Target, a DUF6968 domain-containing protein from Sorangium: MPDVIAERTISLTLPSGTKESIRVRLWAPEYRPSALCWEADVEVAGAGEAHKTHGVGIDAFQALYGALHLIPAMLSSYEGNGQLSWFDEEWTGFPEINLTNA

Starting design, a helical minibinder of 75 residues: MTYDEKLNEILSEMKIELIKAKTSEEIEAVKRKYKKKIQQLIDEIEKSPDKKEAKMYIDLAKYYFKFYIKLFKKQ

Modelled complex:
Amino acid sequence: MPDVIAERTISLTLPSGTKESIRVRLWAPEYRPSALCWEADVEVAGAGEAHKTHGVGIDAFQALYGALHLIPAMLSSYEGNGQLSWFDEEWTGFPEINLTNA
Amino acid sequence: MTYDEKLNEILSEMKIELIKAKTSEEIEAVKRKYKKKIQQLIDEIEKSPDKKEAKMYIDLAKYYFKFYIKLFKKQ
């Protein structure tokens, strides 16, 4: 099993004022023969939900790049529930994905 | 089926067809076929009254479509 190589806790502030913890975890990239590519698993979990996916790549760097850029998309599922923040900033510190030329 | 299940099914089929395609014509046909299927899923998600996970699945669909093309065919 690959190792978790990075994690971050994001705050979700509910309308009630209650704060929930949303945990973001990134695993070490690995070449997966069944996928015919490199994959880097990433998970966003908290407030009774969990979403796991993976970045894909021809090498470990591309898979990591993908995984990092998918995190805002995964966190977006919480935006209807409340305000996401990190260090009391409304910015979570993750890179935005650009899909305009898909 | 859930959106996750629908997306995974589309992507699994797409990967198989990209691997099997030999000619430039076959590759372009696969790209067009799966662009349409991905767009149909996006349209379905956008019409749904449940918006909680809509943006997430739309962004995932776009990401995987774009990068599967790059990973399994270089055209």

The site spans a helical face of the target, including G66, L70, A73, M74 and S77, and neighbouring strands carrying C37, H51, H54, V56 and G57. Target loop residues I58, I97 and L99 add hydrophobic surface. The binder docks mainly through helix 3, with K52 forming a salt bridge to target E49 and with M56, L60, Y63, Y64 and L71 supplying much of the packing.

All structures and binding effects here are model predictions, and experiments might show something different. Each mutant is built on and compared with the parent, the best binder up to that point.

## Mutant 1: E9L+L71F

E9L+L71F is predicted to be beneficial and becomes the parent. Binder position 9, in helix 1, makes no lasting contact before or after. In helix 3, L71 lies against target C37, V56, G57 and I58, whereas F71 meets target Q62. Binder F67 takes up packing against target C37 and V56, and binder K15 gains a hydrogen bond to the backbone of target S34. The larger ring may seat this end of the helix better, though E9L could also contribute.

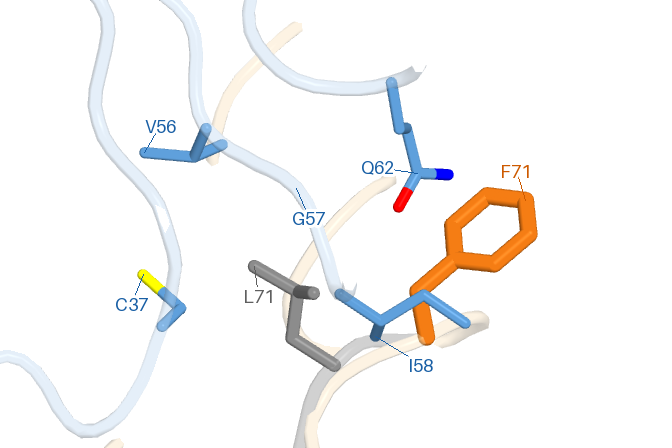
L71F beside target C37, V56, G57, I58 and Q62, with the old side chain gray, the new one orange and target residues blue. In every panel, a dashed line is a polar contact in that particular model; a bond that most other predictions lack is treated as absent in the text.

## Mutant 2: K52N+Y64G+F67L

The prediction for K52N+Y64G+F67L is strongly deleterious, and the binder cannot be placed reliably. In the parent, K52 pairs with target E49, Y64 hydrogen bonds to target T53 and H54, and F67 covers target C37, V56 and G57. Removing two rings while putting glycine into a helix plausibly costs both packing and helix stability.

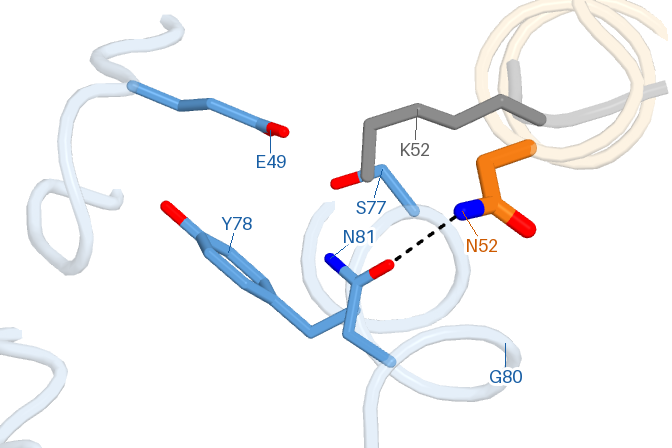
K52N with target E49, S77 and N81.

## Mutant 3: I16F+Y63V+Y64N

I16F+Y63V+Y64N is predicted to be beneficial and is carried forward. The binder shifts on the target. Its tyrosines' hydrogen bonds to target T53, H54 and V56 disappear, and V63 settles among target H69, L70, I97 and L99, while binder N64 only grazes target L70. In helix 1, F16 gains a contact with target L36.

In the new pose, binder F67 lies against target Y65, G66, H69 and I97, and binder F72 covers the target strands around V56. Smaller side chains in mid-helix may permit this fit, but no substitution is tested alone.

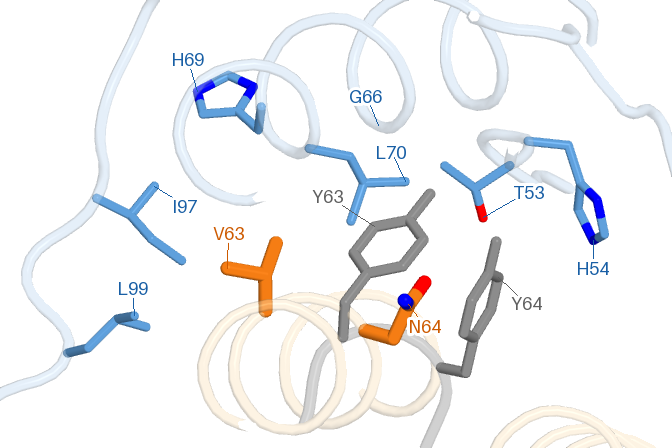
Y63V+Y64N with target T53, H54, H69, L70, I97 and L99.

## Mutant 4: E53A+K62H+K66R

E53A+K62H+K66R is predicted to be deleterious, so the parent stays. Alanine at binder position 53 gives up packing and a hydrogen bond with target H51. Binder H62 still touches target L99. R66 keeps the lysine's hydrogen bond to the backbone of target N98 but trades target N101 and A102 for I97. The lost polar contacts may explain the decline, without singling out one substitution.

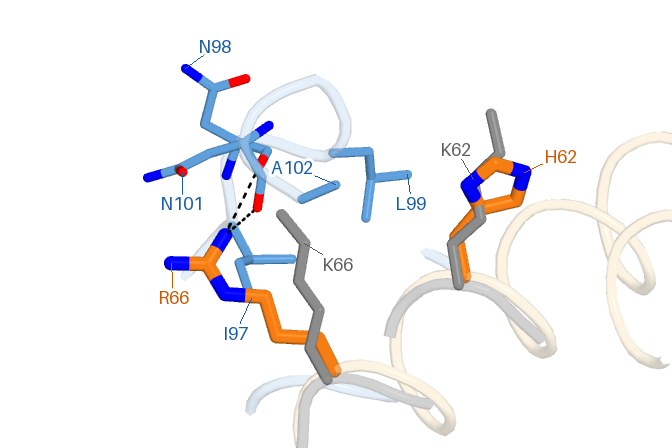
K62H+K66R beside target I97, N98, L99, N101 and A102.

## Mutant 5: F16M+F67H

A deleterious effect is predicted for F16M+F67H, and it is set aside. Binder M16 preserves the contact with target L36. H67 keeps target G66 and H69 but loses Y65 and I97, the more hydrophobic partners of the phenylalanine. A smaller, polar ring probably suits this patch less well.

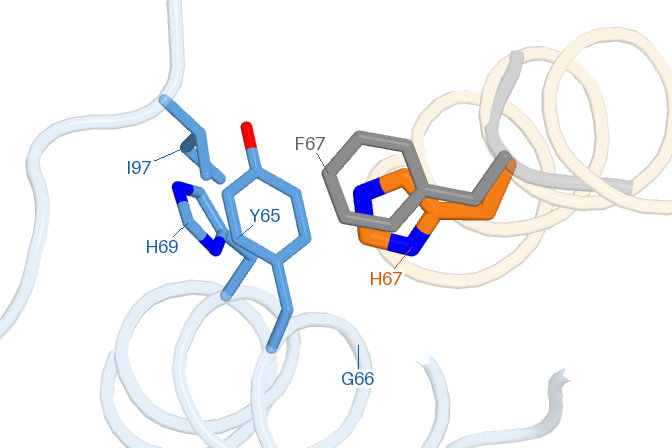
F67H among target Y65, G66, H69 and I97.

## Mutant 6: K35R+F67W

K35R+F67W is predicted to be strongly deleterious and is not kept. In binder helix 2, R35 loses the lysine's hydrogen bond to the backbone of target A102. Binder W67 touches target Y65 and H69 but no longer G66 or I97. Glycine lets a ring approach the target helix closely, and tryptophan may be too bulky to use that space.

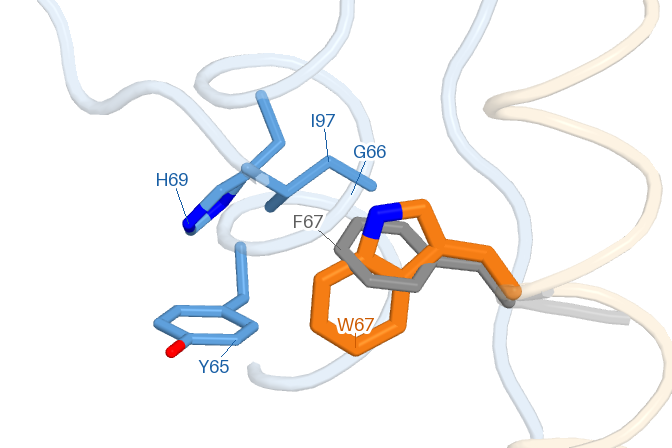
F67W with target Y65, G66, H69 and I97.

## Mutant 7: K15L+F71S

For K15L+F71S the predicted effect is strongly deleterious, with no dependable binding pose. Leucine cannot reproduce the hydrogen bond from binder K15 to the backbone of target A35, and serine offers little of the surface that F71 lays against target G57 and Q62. Either loss could loosen this end of the interface.

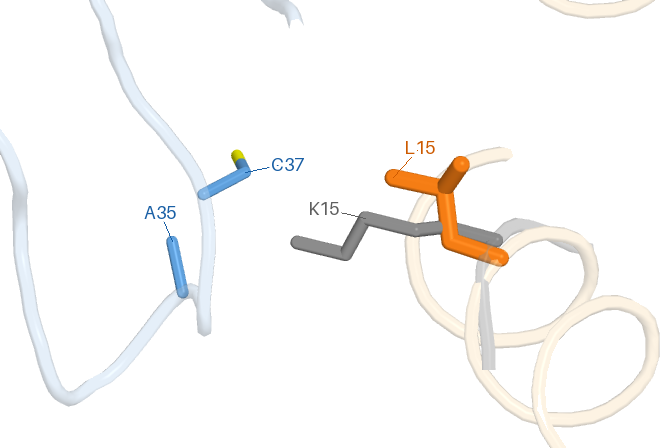
K15L, laid onto the parent's pose, near target A35 and C37.

## Mutant 8: F67I+Y68F

F67I+Y68F is predicted to be strongly deleterious, leaving the parent in place. Binder position 68 contacts target V56 with or without its hydroxyl. Binder I67, however, retains only target G66 and loses Y65, H69 and I97. This points to position 67, where a short, branched side chain seems unable to replace a flat ring despite being hydrophobic.

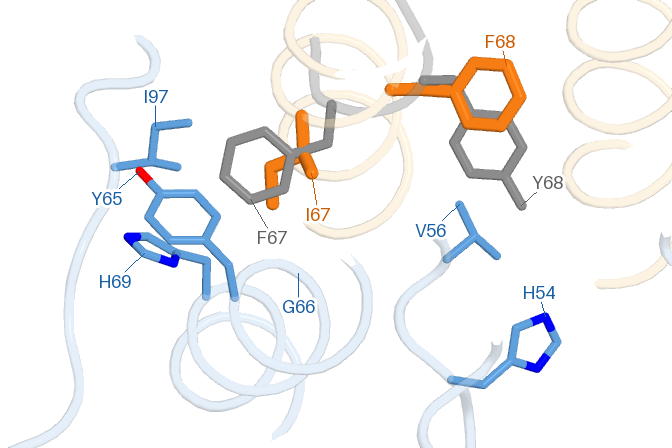
F67I+Y68F with target V56, Y65, G66, H69 and I97.

## Mutant 9: K55E+L60K

A strongly deleterious outcome is predicted for K55E+L60K, and its placement on the target is uncertain. The parent's L60 rests on target L70 and A73, a nonpolar surface where burying a lysine would probably be costly. Binder K55 lies against target S76, and reversing its charge may add repulsion from nearby target E79.

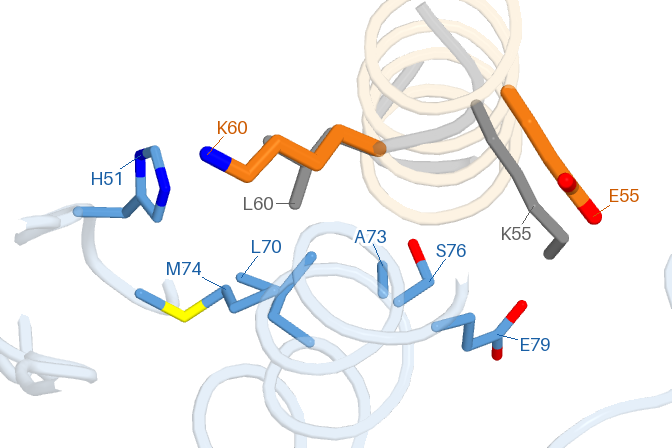
K55E+L60K, laid onto the parent's pose, with target L70, A73, S76 and E79.

## Mutant 10: K62M+F71L+F72M

K62M+F71L+F72M is predicted to be strongly deleterious and is dropped. Binder M62 maintains contact with target L99, and L71 keeps target Q62 but loses G57. The largest contact change is at binder position 72, where phenylalanine spans target C37, V56, G57 and I58 and methionine reaches only C37. The adjacent rings appear to cover this surface better than aliphatic chains do.

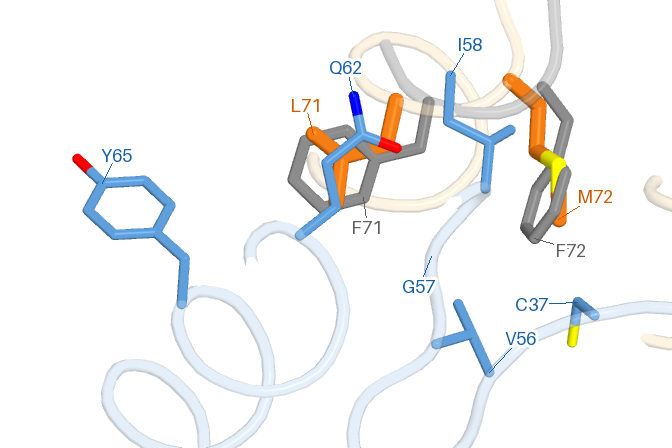
F71L+F72M with target C37, V56, G57, I58 and Q62.

## Mutant 11: D59E+F71M

The parent also stands against D59E+F71M, which is predicted to be strongly deleterious. Binder E59 keeps target A73 but loses L99, while binder M71 keeps target Q62 but loses G57. A salt bridge appears between binder K55 and target E79. Losing the ring may matter, but these modest contact changes do not explain the size of the effect.

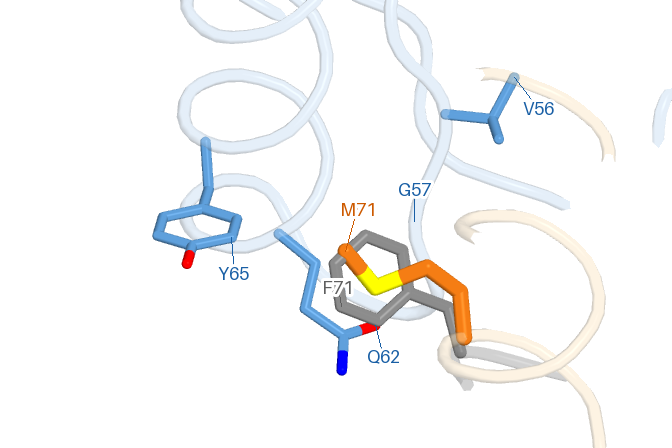
F71M beside target V56, G57, Q62 and Y65.

## Mutant 12: M56E+F71Q

M56E+F71Q is predicted to be strongly deleterious and yields no reliable pose. The parent's M56 nestles among target H51, M74 and S77, where glutamate would probably have to bury part of its charge. Glutamine also removes the binder's ring from target G57 and Q62, so both substitutions may contribute.

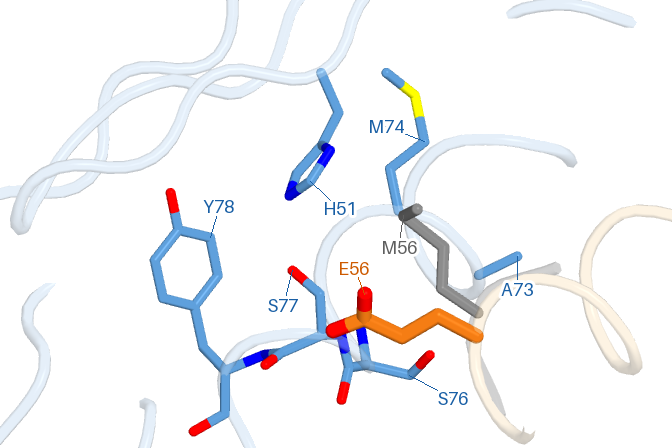
M56E, laid onto the parent's pose, with target H51, A73, M74 and S77.

## Mutant 13: K52N+F72S

The prediction for K52N+F72S is strongly deleterious, and the parent is retained. Binder N52 exchanges the salt bridge with target E49 for packing against target S77 and a hydrogen bond to target N81. Binder S72 loses hold of target C37, V56, G57 and I58. Binder F71 moves onto much of that patch, but one ring apparently cannot do the work of both.

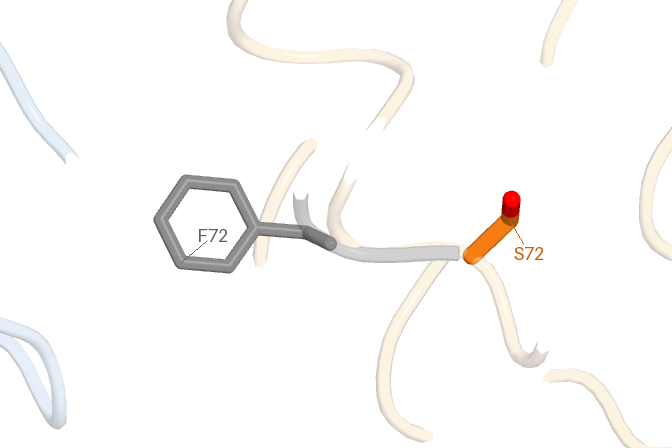
F72S, with the parent laid onto the new pose and no target residue close enough to be drawn.

## Mutant 14: K52N+D59K

K52N+D59K is predicted to be beneficial and becomes the parent. Binder N52 again engages target S77 and N81, while K59 lies along target A73 and S76 rather than A73 and L99. Binder K55 forms a salt bridge with target E79, and binder E53 leaves both target H51 and the like-charged E49.

Replacing aspartate with lysine may suit the acidic neighbourhood of target E79, although the salt bridge alone is insufficient, since mutant 11 has it too. Because K52N is shared with mutant 13, F72S is the likely cause of that earlier decline.

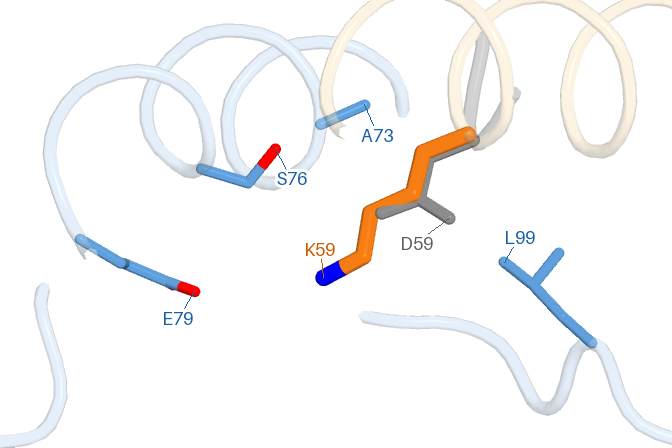
D59K with target A73, S76, E79 and L99.

## Mutant 15: N52K+N64K+F71Q

N52K+N64K+F71Q is predicted to be deleterious and is not adopted. Binder K52 recovers its salt bridge with target E49, K64 hydrogen bonds to target T53, and Q71 bonds to the backbone of target V56 and Q62. Binder K55 loses target S76. The new polar contacts may gain little because they replace bonds to water, while the aromatic surface at position 71 is lost.

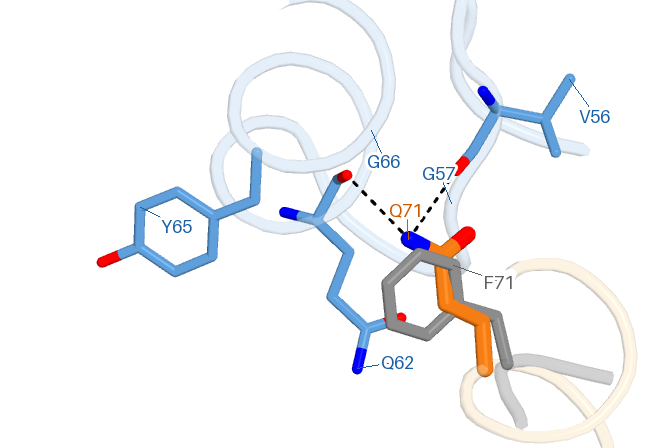
F71Q with target V56, G57, Q62, Y65 and G66.

## Mutant 16: N8D+V63I+F71Q

A deleterious effect is predicted for N8D+V63I+F71Q, so the parent is unchanged. Binder D8 only brushes target H54. I63 retains target L70, I97 and L99 but loses H69. Binder Q71 hydrogen bonds to target Q62 and the I58 backbone, while binder F72 loses target G57. Again, hydrogen bonds seem a poor exchange for the ring, though the larger residue at position 63 may share the cost.

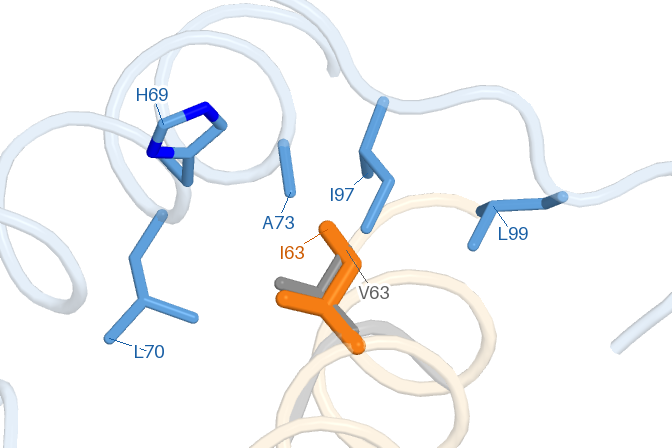
V63I among target H69, L70, A73, I97 and L99.

## Mutant 17: I19L+I27K

I19L+I27K is predicted to be neutral and is not carried forward. Binder L19, in helix 1, gains only a glancing contact with target L36, and position 27, in helix 2, has no persistent contact as either residue. Little change is consistent with their peripheral location.

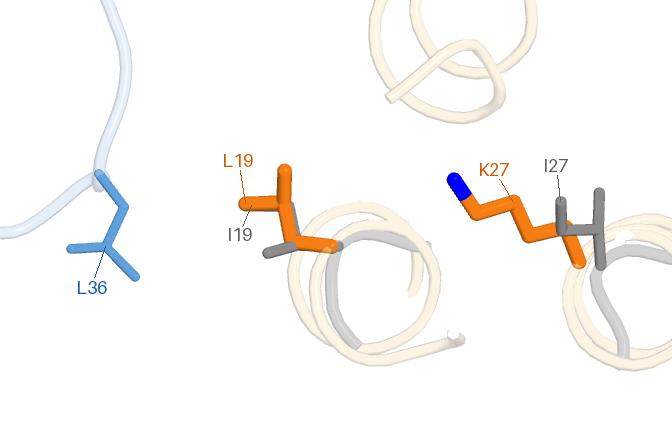
I19L+I27K with target L36.

## The final design and what the target favors

The best design is mutant 14: MTYDEKLNLILSEMKFELIKAKTSEEIEAVKRKYKKKIQQLIDEIEKSPDKNEAKMYIKLAKVNFKFYIKFFKKQ

It carries E9L+I16F+K52N+D59K+Y63V+Y64N+L71F and is predicted to be a large improvement on the start, with a confidently modelled interface.

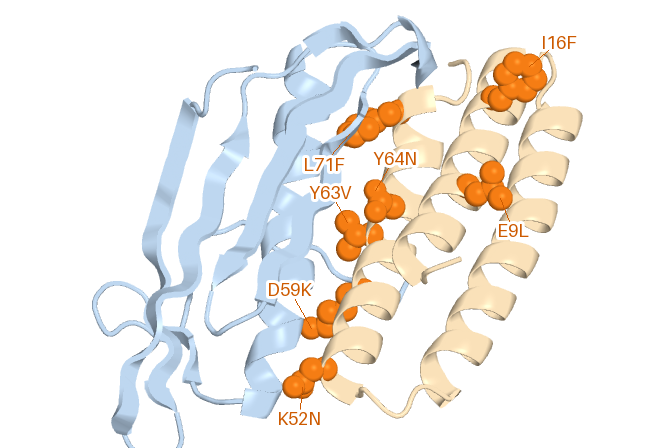
The final complex, with the target pale blue, the binder pale orange and side chains that differ from the start as orange spheres.

The predictions favor a hydrophobic stripe along binder helix 3, although each position's role is inferred from combined substitutions. Binder M56 fits against target H51 and M74, L60 against target L70 and A73, and a compact V63 against target H69, L70, I97 and L99. Phenylalanine is preferred at binder position 67 over target Y65 and G66, at 71 against target Q62, and at 72 across target C37, V56, G57 and I58.

Polar side chains are favored around the rim. Binder N52 bonds to target N81, K55 pairs with target E79, K59 lies along target S76, and K15 and K66 reach the backbone of target A35 and N98, respectively.

The predictions argue against charges at binder positions 56 and 60, against histidine, tryptophan or isoleucine at 67, and against giving up the rings at 71 and 72, even in exchange for new hydrogen bonds.